Side chains at the interface of a minibinder and a DUF559 protein

The target was a bacterial protein containing a DUF559 domain. Its binding site spanned a helix near the start of the chain, a stretch of strands, and a loop leading into a later helix.

Target sequence: MSLSQSKKLRFIAKELCRELRKNSTHSERILWEIVRNRKLNGFKINRQFPIFYDLNGVENFFIADFYCHQKKLVIEIDGGYHQRQIDYDKIRTEIINSLGIKVIRFKNEEIENNLKDVLNKIKNELQYT

Starting minibinder, 63 residues long: MVKRFLFGDFKVRLELGEYYVELNVEIDGNIITFFFPQKDNEAAKQRFEEFTRVLEEAEETFR

Folding the sequences together gives this model.
């Protein structure tokens, strides 16, 4: 463990998260408007939130599209269907699950075209997790 | 397209892919890789430019 290393990593994470919040995608804005300010059943859901973890003695992080700490729930919006992205998402999900955090994923099309179903699934996860 | 940023003794590499932006953080020889998938090529270019700007600004401030 290195305090200098952790500080450097947190500096980068903070800057990236700030930029991601500033320049949200359409799907991200749709979902954010519904969940912000505890509007979804009173749960606090953060967007573009860095979660830090230790991987073999080296601090790492991932940036969650949406995160509810109270329920240990990550909500991710998948941006594409290419194999490299699919492989990355699989490894990412395994790491997140190892931290005791559940991941649910939606496609942009689901958020844009089937929002009611998306919200029902999110509500179910928040209620029963 | 690739851009590199130096923060004293650690390095950041930013790469524009066709449908993603890739970021590598190198600290003490350890490389941590992040992918930021994008909807299409134009979104990837836009995200790359956004990250370039914020990393350039951070690089200058870090000194």
């Amino acid at each position: 463990m290195s305090l200098s290393q952790s500080k450097k990593l947190r500096f980068i994470a903070k800057e990236l998260c700030r930029e991601l919040r500033k320049n949200s995608t359409h799907s991200e804005r749709i979902l954010w408007e519904i969940v912000r300010n505890r509007k979804l059943n009173g749960f606090k859901i953060n967007r573009q939130f860095p979660i830090f973890y230790d991987l073999n003695g080296v601090e790492n992080f991932f940036i969650a599209d949406f995160y509810c700490h109270q329920k240990k729930l990550v909500i991710e919006i998948d941006g594409g269907y290419h194999q490299r992205q699919i492989d990355y998402d699989k490894i990412r999900t395994e790491i997140i699950n190892s931290l005791g955090i559940k991941v649910i994923r939606f496609k942009n099309e689901e958020i844009e075209n089937n929002l009611k179903d998306v919200l029902n699934k999110i509500k179910n996860e928040l209620q029963y997790t | 397209m690739v851009k590199r940023f130096l923060f004293g003794d650690f390095k950041v590499r930013l790469e524009l892919g066709e449908y993603y932006v890739e970021l590598n953080v190198e600290i003490d020889g350890n490389i941590i890789t992040f992918f930021f998938p994008q909807k299409d090529n134009e979104a990837a270019k836009q995200r790359f430019e956004e990250f370039t700007r914020v990393l350039e600004e951070a690089e200058e401030t870090f000194r």

The binder met this site with four strands and a helix. Every structure and ranking here came from a computer model's view of the interface, and none was measured in a laboratory. Each variant was built on the best design so far and compared with it.

The first variant combined N to Y at position 30, R to K at 47 and V to Y at 54, and ranked far worse. Originally, N30 lay against target V58, R47 reached target L20 and N23, and V54 rested on target E15 and E19. The model could not place the variant reliably, so no single mutation could be blamed. The starting design stayed.

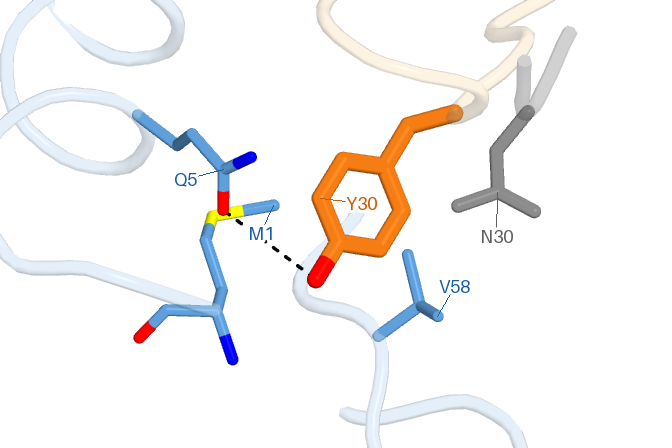
N to Y at position 30 near target M1, Q5 and V58, with the old side chain gray, the new one orange and target residues blue. Dashes in these pictures mark polar contacts in a single prediction; some don't hold up in repeat predictions, and the text doesn't count them.

Changing Y to G at position 19 left the ranking about the same. This loop tyrosine had leaned on target H82, whereas glycine made no consistent contact. The ring apparently contributed little, and the mutation was not kept.

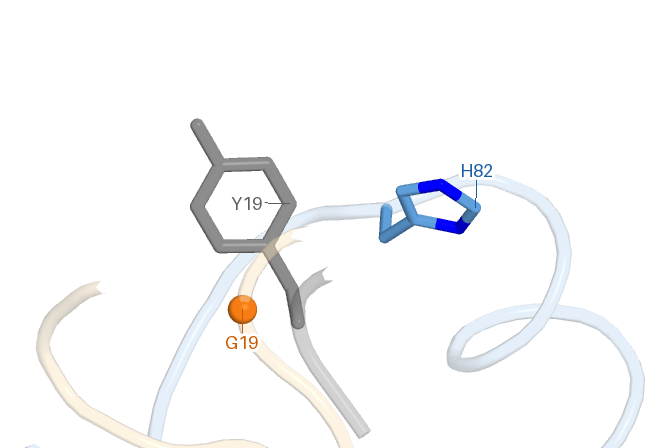
Y to G at position 19, beside target H82.

With E to H at position 50, the design ranked far better. On the binder's helix, glutamate had placed its negative charge close to target E19. Histidine still touched target E19 and N23, and added a hydrogen bond to E19. Trading repulsion for a favorable polar interaction probably explained the gain, although a few contacts shifted elsewhere too. This became the best design so far.

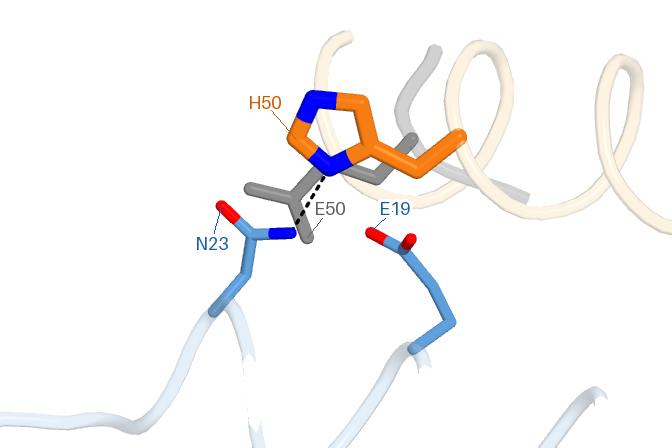
E to H at position 50, with target E19 and N23.

Next came I to N at position 32, F to L at 35 and F to V at 51, which together ranked far worse. On the fourth strand, N32 added a hydrogen bond to target N60, and L35 retained target R84, Q85 and Y88 as neighbors. On the helix, F51 had spanned target L16, E19 and L20, but valine reached only L16. That lost coverage was a plausible cause, though this variant could not separate the three mutations.

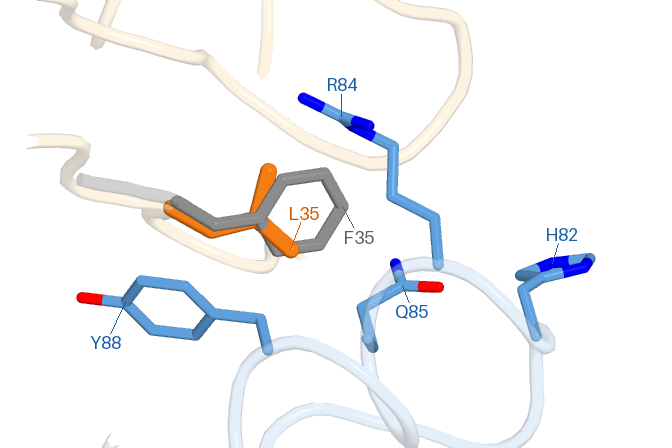
F to L at position 35, among target H82, R84, Q85 and Y88.

The single mutation R to M at position 47 made binding far less likely, by the model. Arginine had lain along target L20 while hydrogen bonding to the backbone of target N23. Methionine, which cannot donate such a bond from its side chain, only grazed L20. The position seemed to need both arginine's long stem and its polar tip.

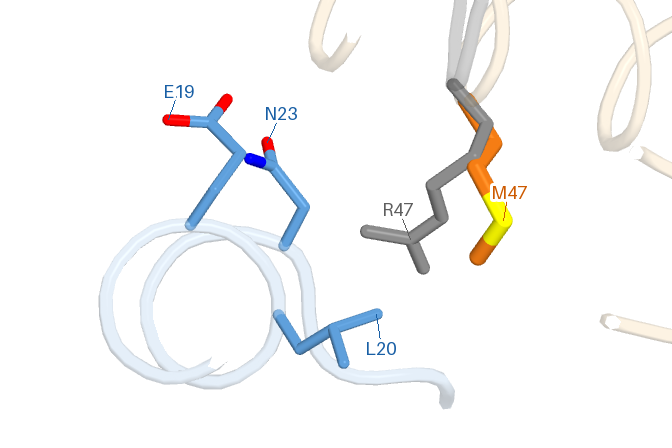
R to M at position 47, near target E19, L20 and N23.

A variant with F to I at position 7, I to V at 27 and N to Y at 30 ranked about level. Among these strand residues, I7 still met target I12 but lost a backbone hydrogen bond to target K8. V27 kept target M1 and let go of L9, while Y30 sat more fully against target V58. Small gains and losses may have cancelled, and none of the mutations was carried forward.

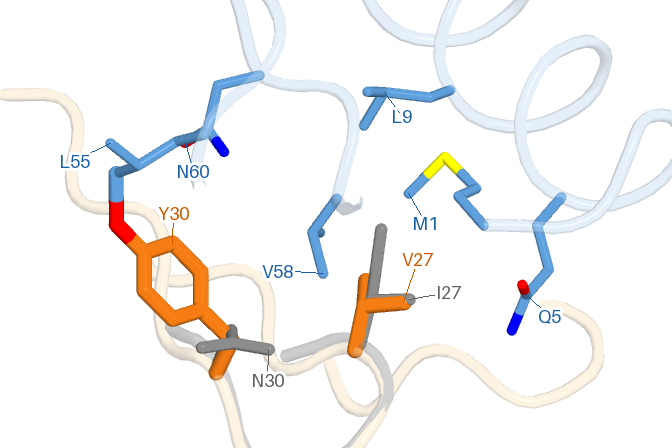
I to V at position 27 and N to Y at 30, with target M1, Q5, L9, L55, V58 and N60.

Substituting L to M at position 55 made little difference to the ranking. From the binder's helix, leucine had just brushed target I12, and methionine settled against target L16 instead. Either hydrophobic side chain seemed acceptable, and leucine stayed.

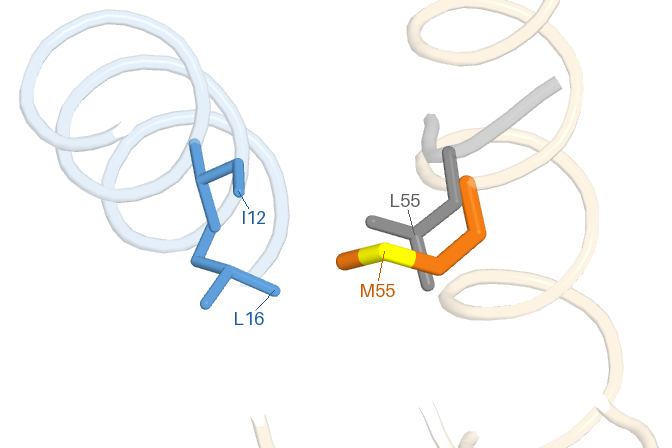
L to M at binder position 55, beside target I12 and L16.

After D to T at position 9, the design ranked much as before. The loop aspartate had touched target Q5 and formed a salt bridge with target K8, while threonine hydrogen bonded to Q5. The charge pair appeared replaceable, as salt bridges open to water often are. Aspartate was retained.

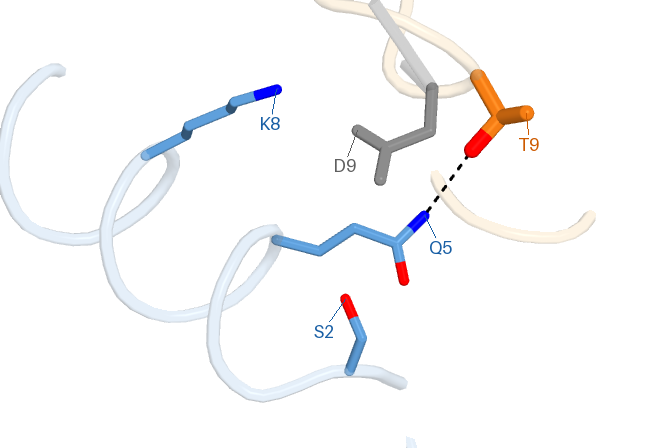
D to T at position 9, near target S2, Q5 and K8.

On its own, F to V at position 51 ranked worse. Valine again held target L16 but lost E19 and L20, suggesting that the broad ring was needed to cover this part of the target's helix. This mutation could therefore account for some of the earlier triple variant's larger drop.

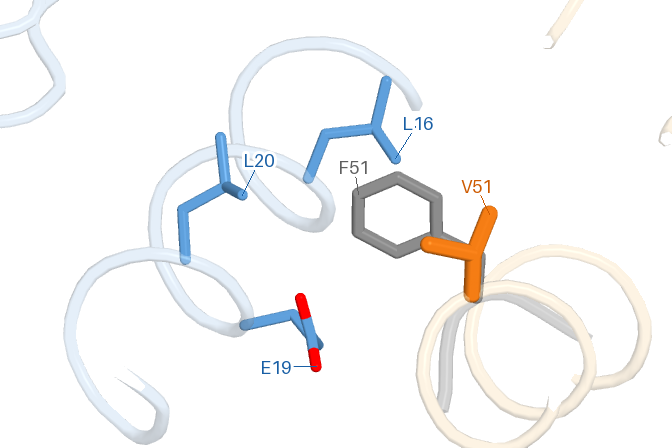
F to V at position 51, with target L16, E19 and L20.

The mutation Y to L at position 20 left the design about as likely to bind, by the model. This third-strand residue exchanged a hydrogen bond to target R84 for contact with target Q85. The tyrosine's bond thus looked dispensable, but the best design so far was unchanged.

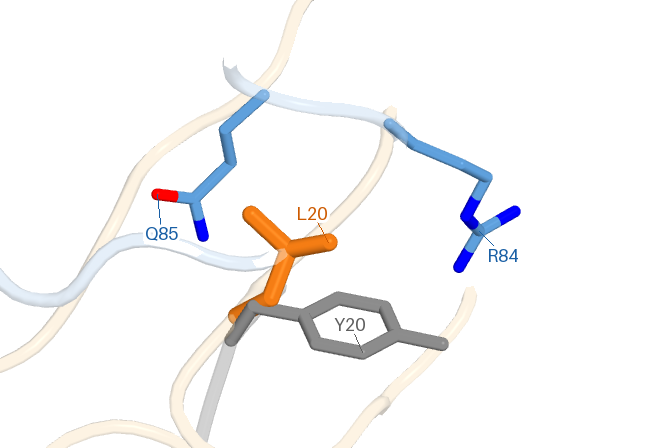
Y to L at position 20, beside target R84 and Q85.

Going from F to Y at position 7 produced no real change in rank. Both rings rested on target I12, and the added hydroxyl found no target partner. The backbone hydrogen bond to target K8 disappeared without evident cost. Phenylalanine remained.

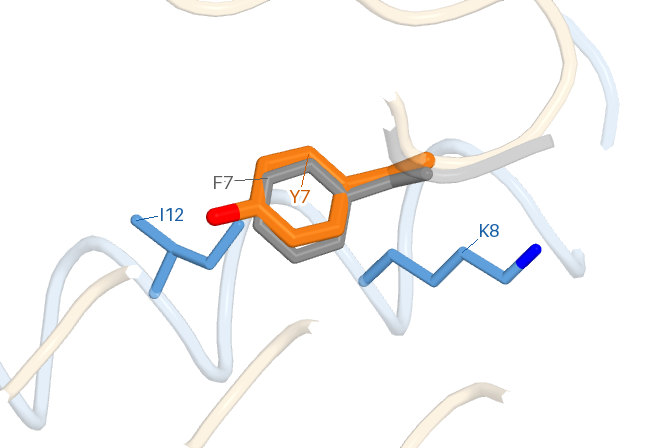
F to Y at position 7, near target K8 and I12.

Together, D to S at position 9, T to I at 61 and F to Q at 62 ranked far worse. Serine gave up the salt bridge to target K8 and hydrogen bonded to target Q5. At the end of the binder's helix, residue 61 only skimmed target F11 in either form, while Q62 lost the ring's contact with F11 and scarcely reached K8. The losses may have compounded, but the contacts did not clearly explain so large a drop.

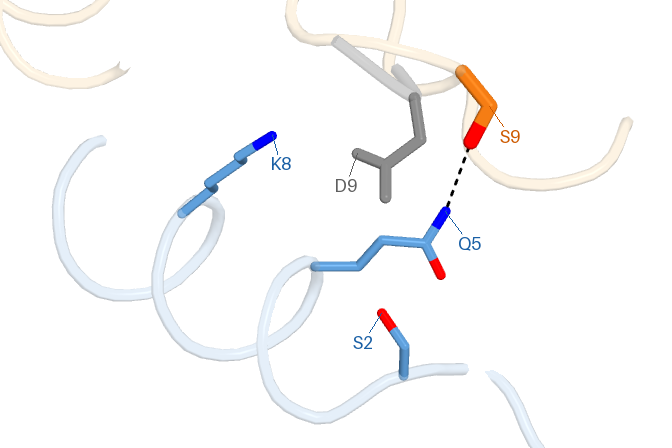
D to S at position 9, with target S2, Q5 and K8.

Another variant carried F to W at position 34, F to Y at 51 and V to F at 54, and the model judged it far less likely to bind. F34 had met target F61, while F51 and V54 together covered target E15, L16, E19 and L20. No dependable arrangement emerged for the new complex. All three side chains grew, so crowding was a reasonable guess.

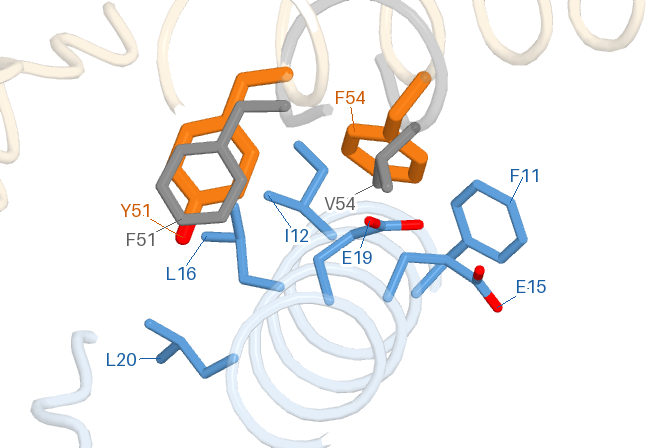
V to F at position 54 and F to Y at 51, with target F11, I12, E15, L16, E19 and L20.

Taken alone, F to L at position 35 ranked better. Leucine preserved the contacts with target R84, Q85 and Y88, and a backbone hydrogen bond to Y88 appeared. Perhaps the smaller side chain let the strand settle more favorably, outweighing two polar links to target R84 lost elsewhere. A helpful mutation had thus been part of an earlier losing combination. It now joined H50 in the best design so far.

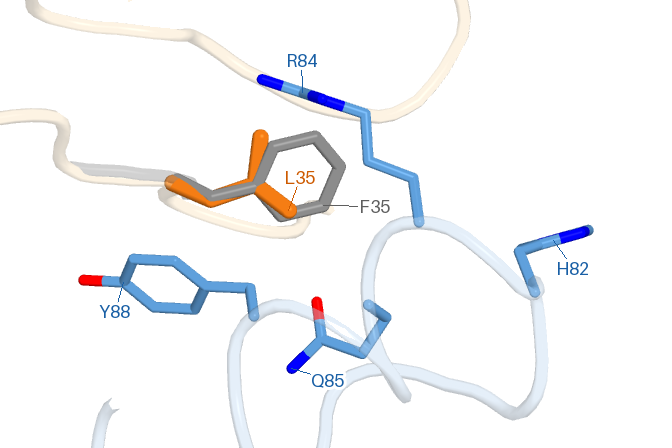
F to L at position 35, beside target H82, R84, Q85 and Y88.

With I to S at position 27, the design ranked worse. Isoleucine on the third strand had nestled against target M1 and L9, whereas serine made only glancing contact with target M1, Q5 and V58. A small polar side chain was probably a poor match for these largely hydrophobic neighbors.

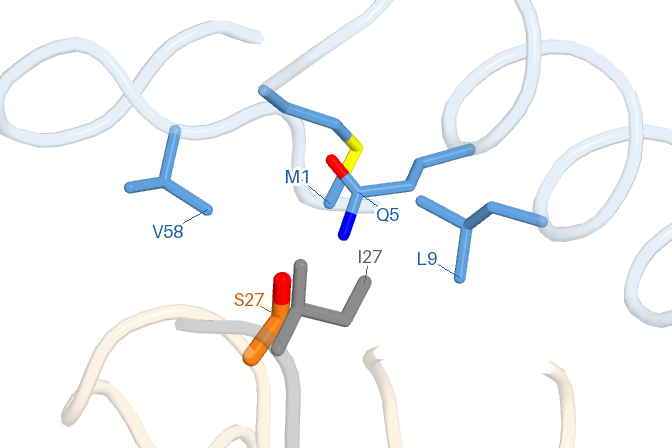
I to S at position 27, near target M1, Q5, L9 and V58.

The combination of N to Q at position 30, F to L at 34 and P to H at 37 made binding more likely, by the model. All lay on the fourth strand. Asparagine had hardly reached target V58, but the longer glutamine lay against it and hydrogen bonded to the backbone of target L55. L34 kept target F61 and added I63. H37 retained proline's contacts with target G79 and Q85, reached G80, and hydrogen bonded to the acidic D89. No mutation could be credited separately, and all three entered the best design so far.

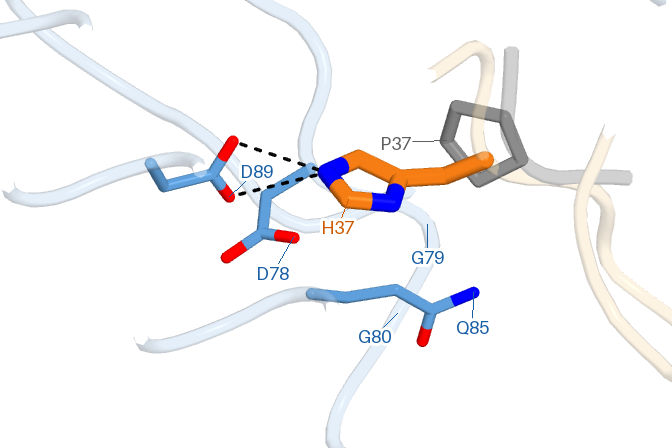
P to H at position 37, among target D78, G79, G80, Q85 and D89.

By itself, F to Q at position 62 ranked about the same. The ring's contacts with target K8 and F11 gave way to a hydrogen bond to K8, which may have compensated. Glutamine was not kept, but its neutrality here cautioned against blaming it alone for the earlier drop, although that had occurred in a different design.

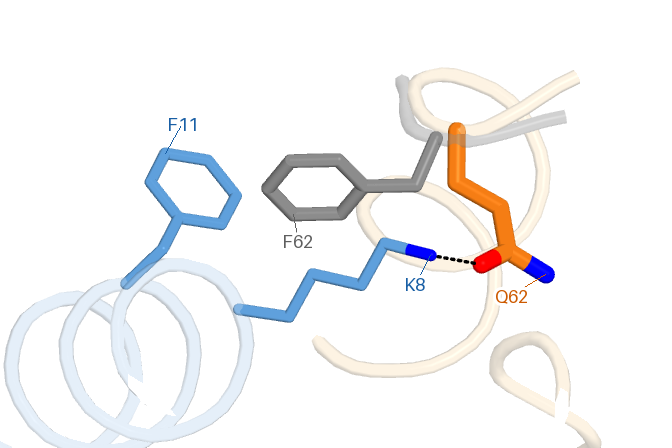
F to Q at position 62, with target K8 and F11.

Introducing V to E at position 12, Y to F at 19 and R to N at 47 gave a variant that ranked far worse. On the second strand, E12 lost valine's faint contact with target I12. Residue 19 left target H82 and Q85 for Y81. The short N47 lost target L20 and the backbone hydrogen bond to N23, and the whole binder shifted. Losing arginine was a likely contributor, given the methionine result, but the other mutations may have shared the cost.

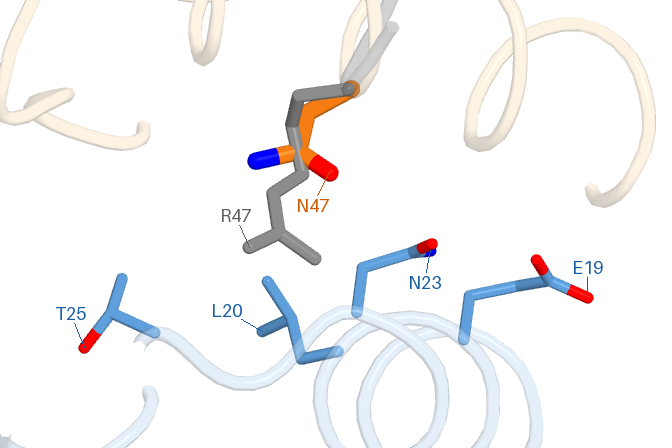
R to N at position 47, near target E19, L20, N23 and T25.

The change F to L at position 62 left the ranking essentially where it was. Leucine met target K8 and F11 just as phenylalanine had, again suggesting that a ring was unnecessary here. It was not carried forward.

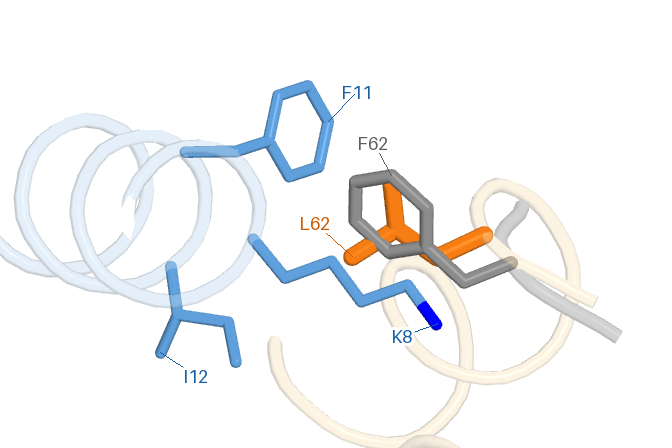
F to L at position 62, beside target K8, F11 and I12.

The best design overall ranked far better than the start, and its interface was predicted with confidence. It carried N to Q at position 30, F to L at 34, F to L at 35, P to H at 37 and E to H at 50.

Final sequence: MVKRFLFGDFKVRLELGEYYVELNVEIDGQIITLLFHQKDNEAAKQRFEHFTRVLEEAEETFR

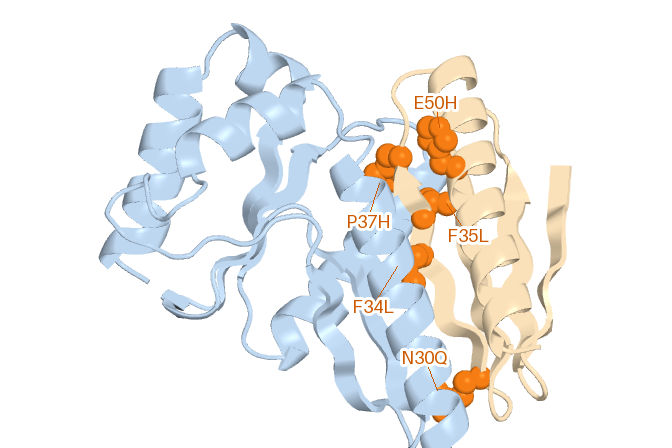
The whole final complex, with the target pale blue, the binder pale orange and side chains that differ from the start as orange spheres.

So what did this target want from a binder? On the binder's helix, the predictions favored a hydrogen bonding partner for target E19 at position 50, where histidine far outranked glutamate. They favored arginine at 47, reaching both target L20 and the backbone of N23, and a broad hydrophobic ring at 51 across target L16, E19 and L20.

On the binder's strands, they favored a hydrophobic residue at 27 and leucine at 35, against target R84, Q85 and Y88. Glutamine at 30, leucine at 34 and histidine at 37 were favored as a set, placing hydrogen bonds on either side of a hydrophobic contact. Binder positions 7, 9, 19, 20, 55 and 62 each tolerated at least one single substitution.

The predictions argued against putting a negative charge beside target E19, replacing binder R47, shrinking binder F51, or making position 27 small and polar. They also disfavored enlarging positions 34, 51 and 54 all at once.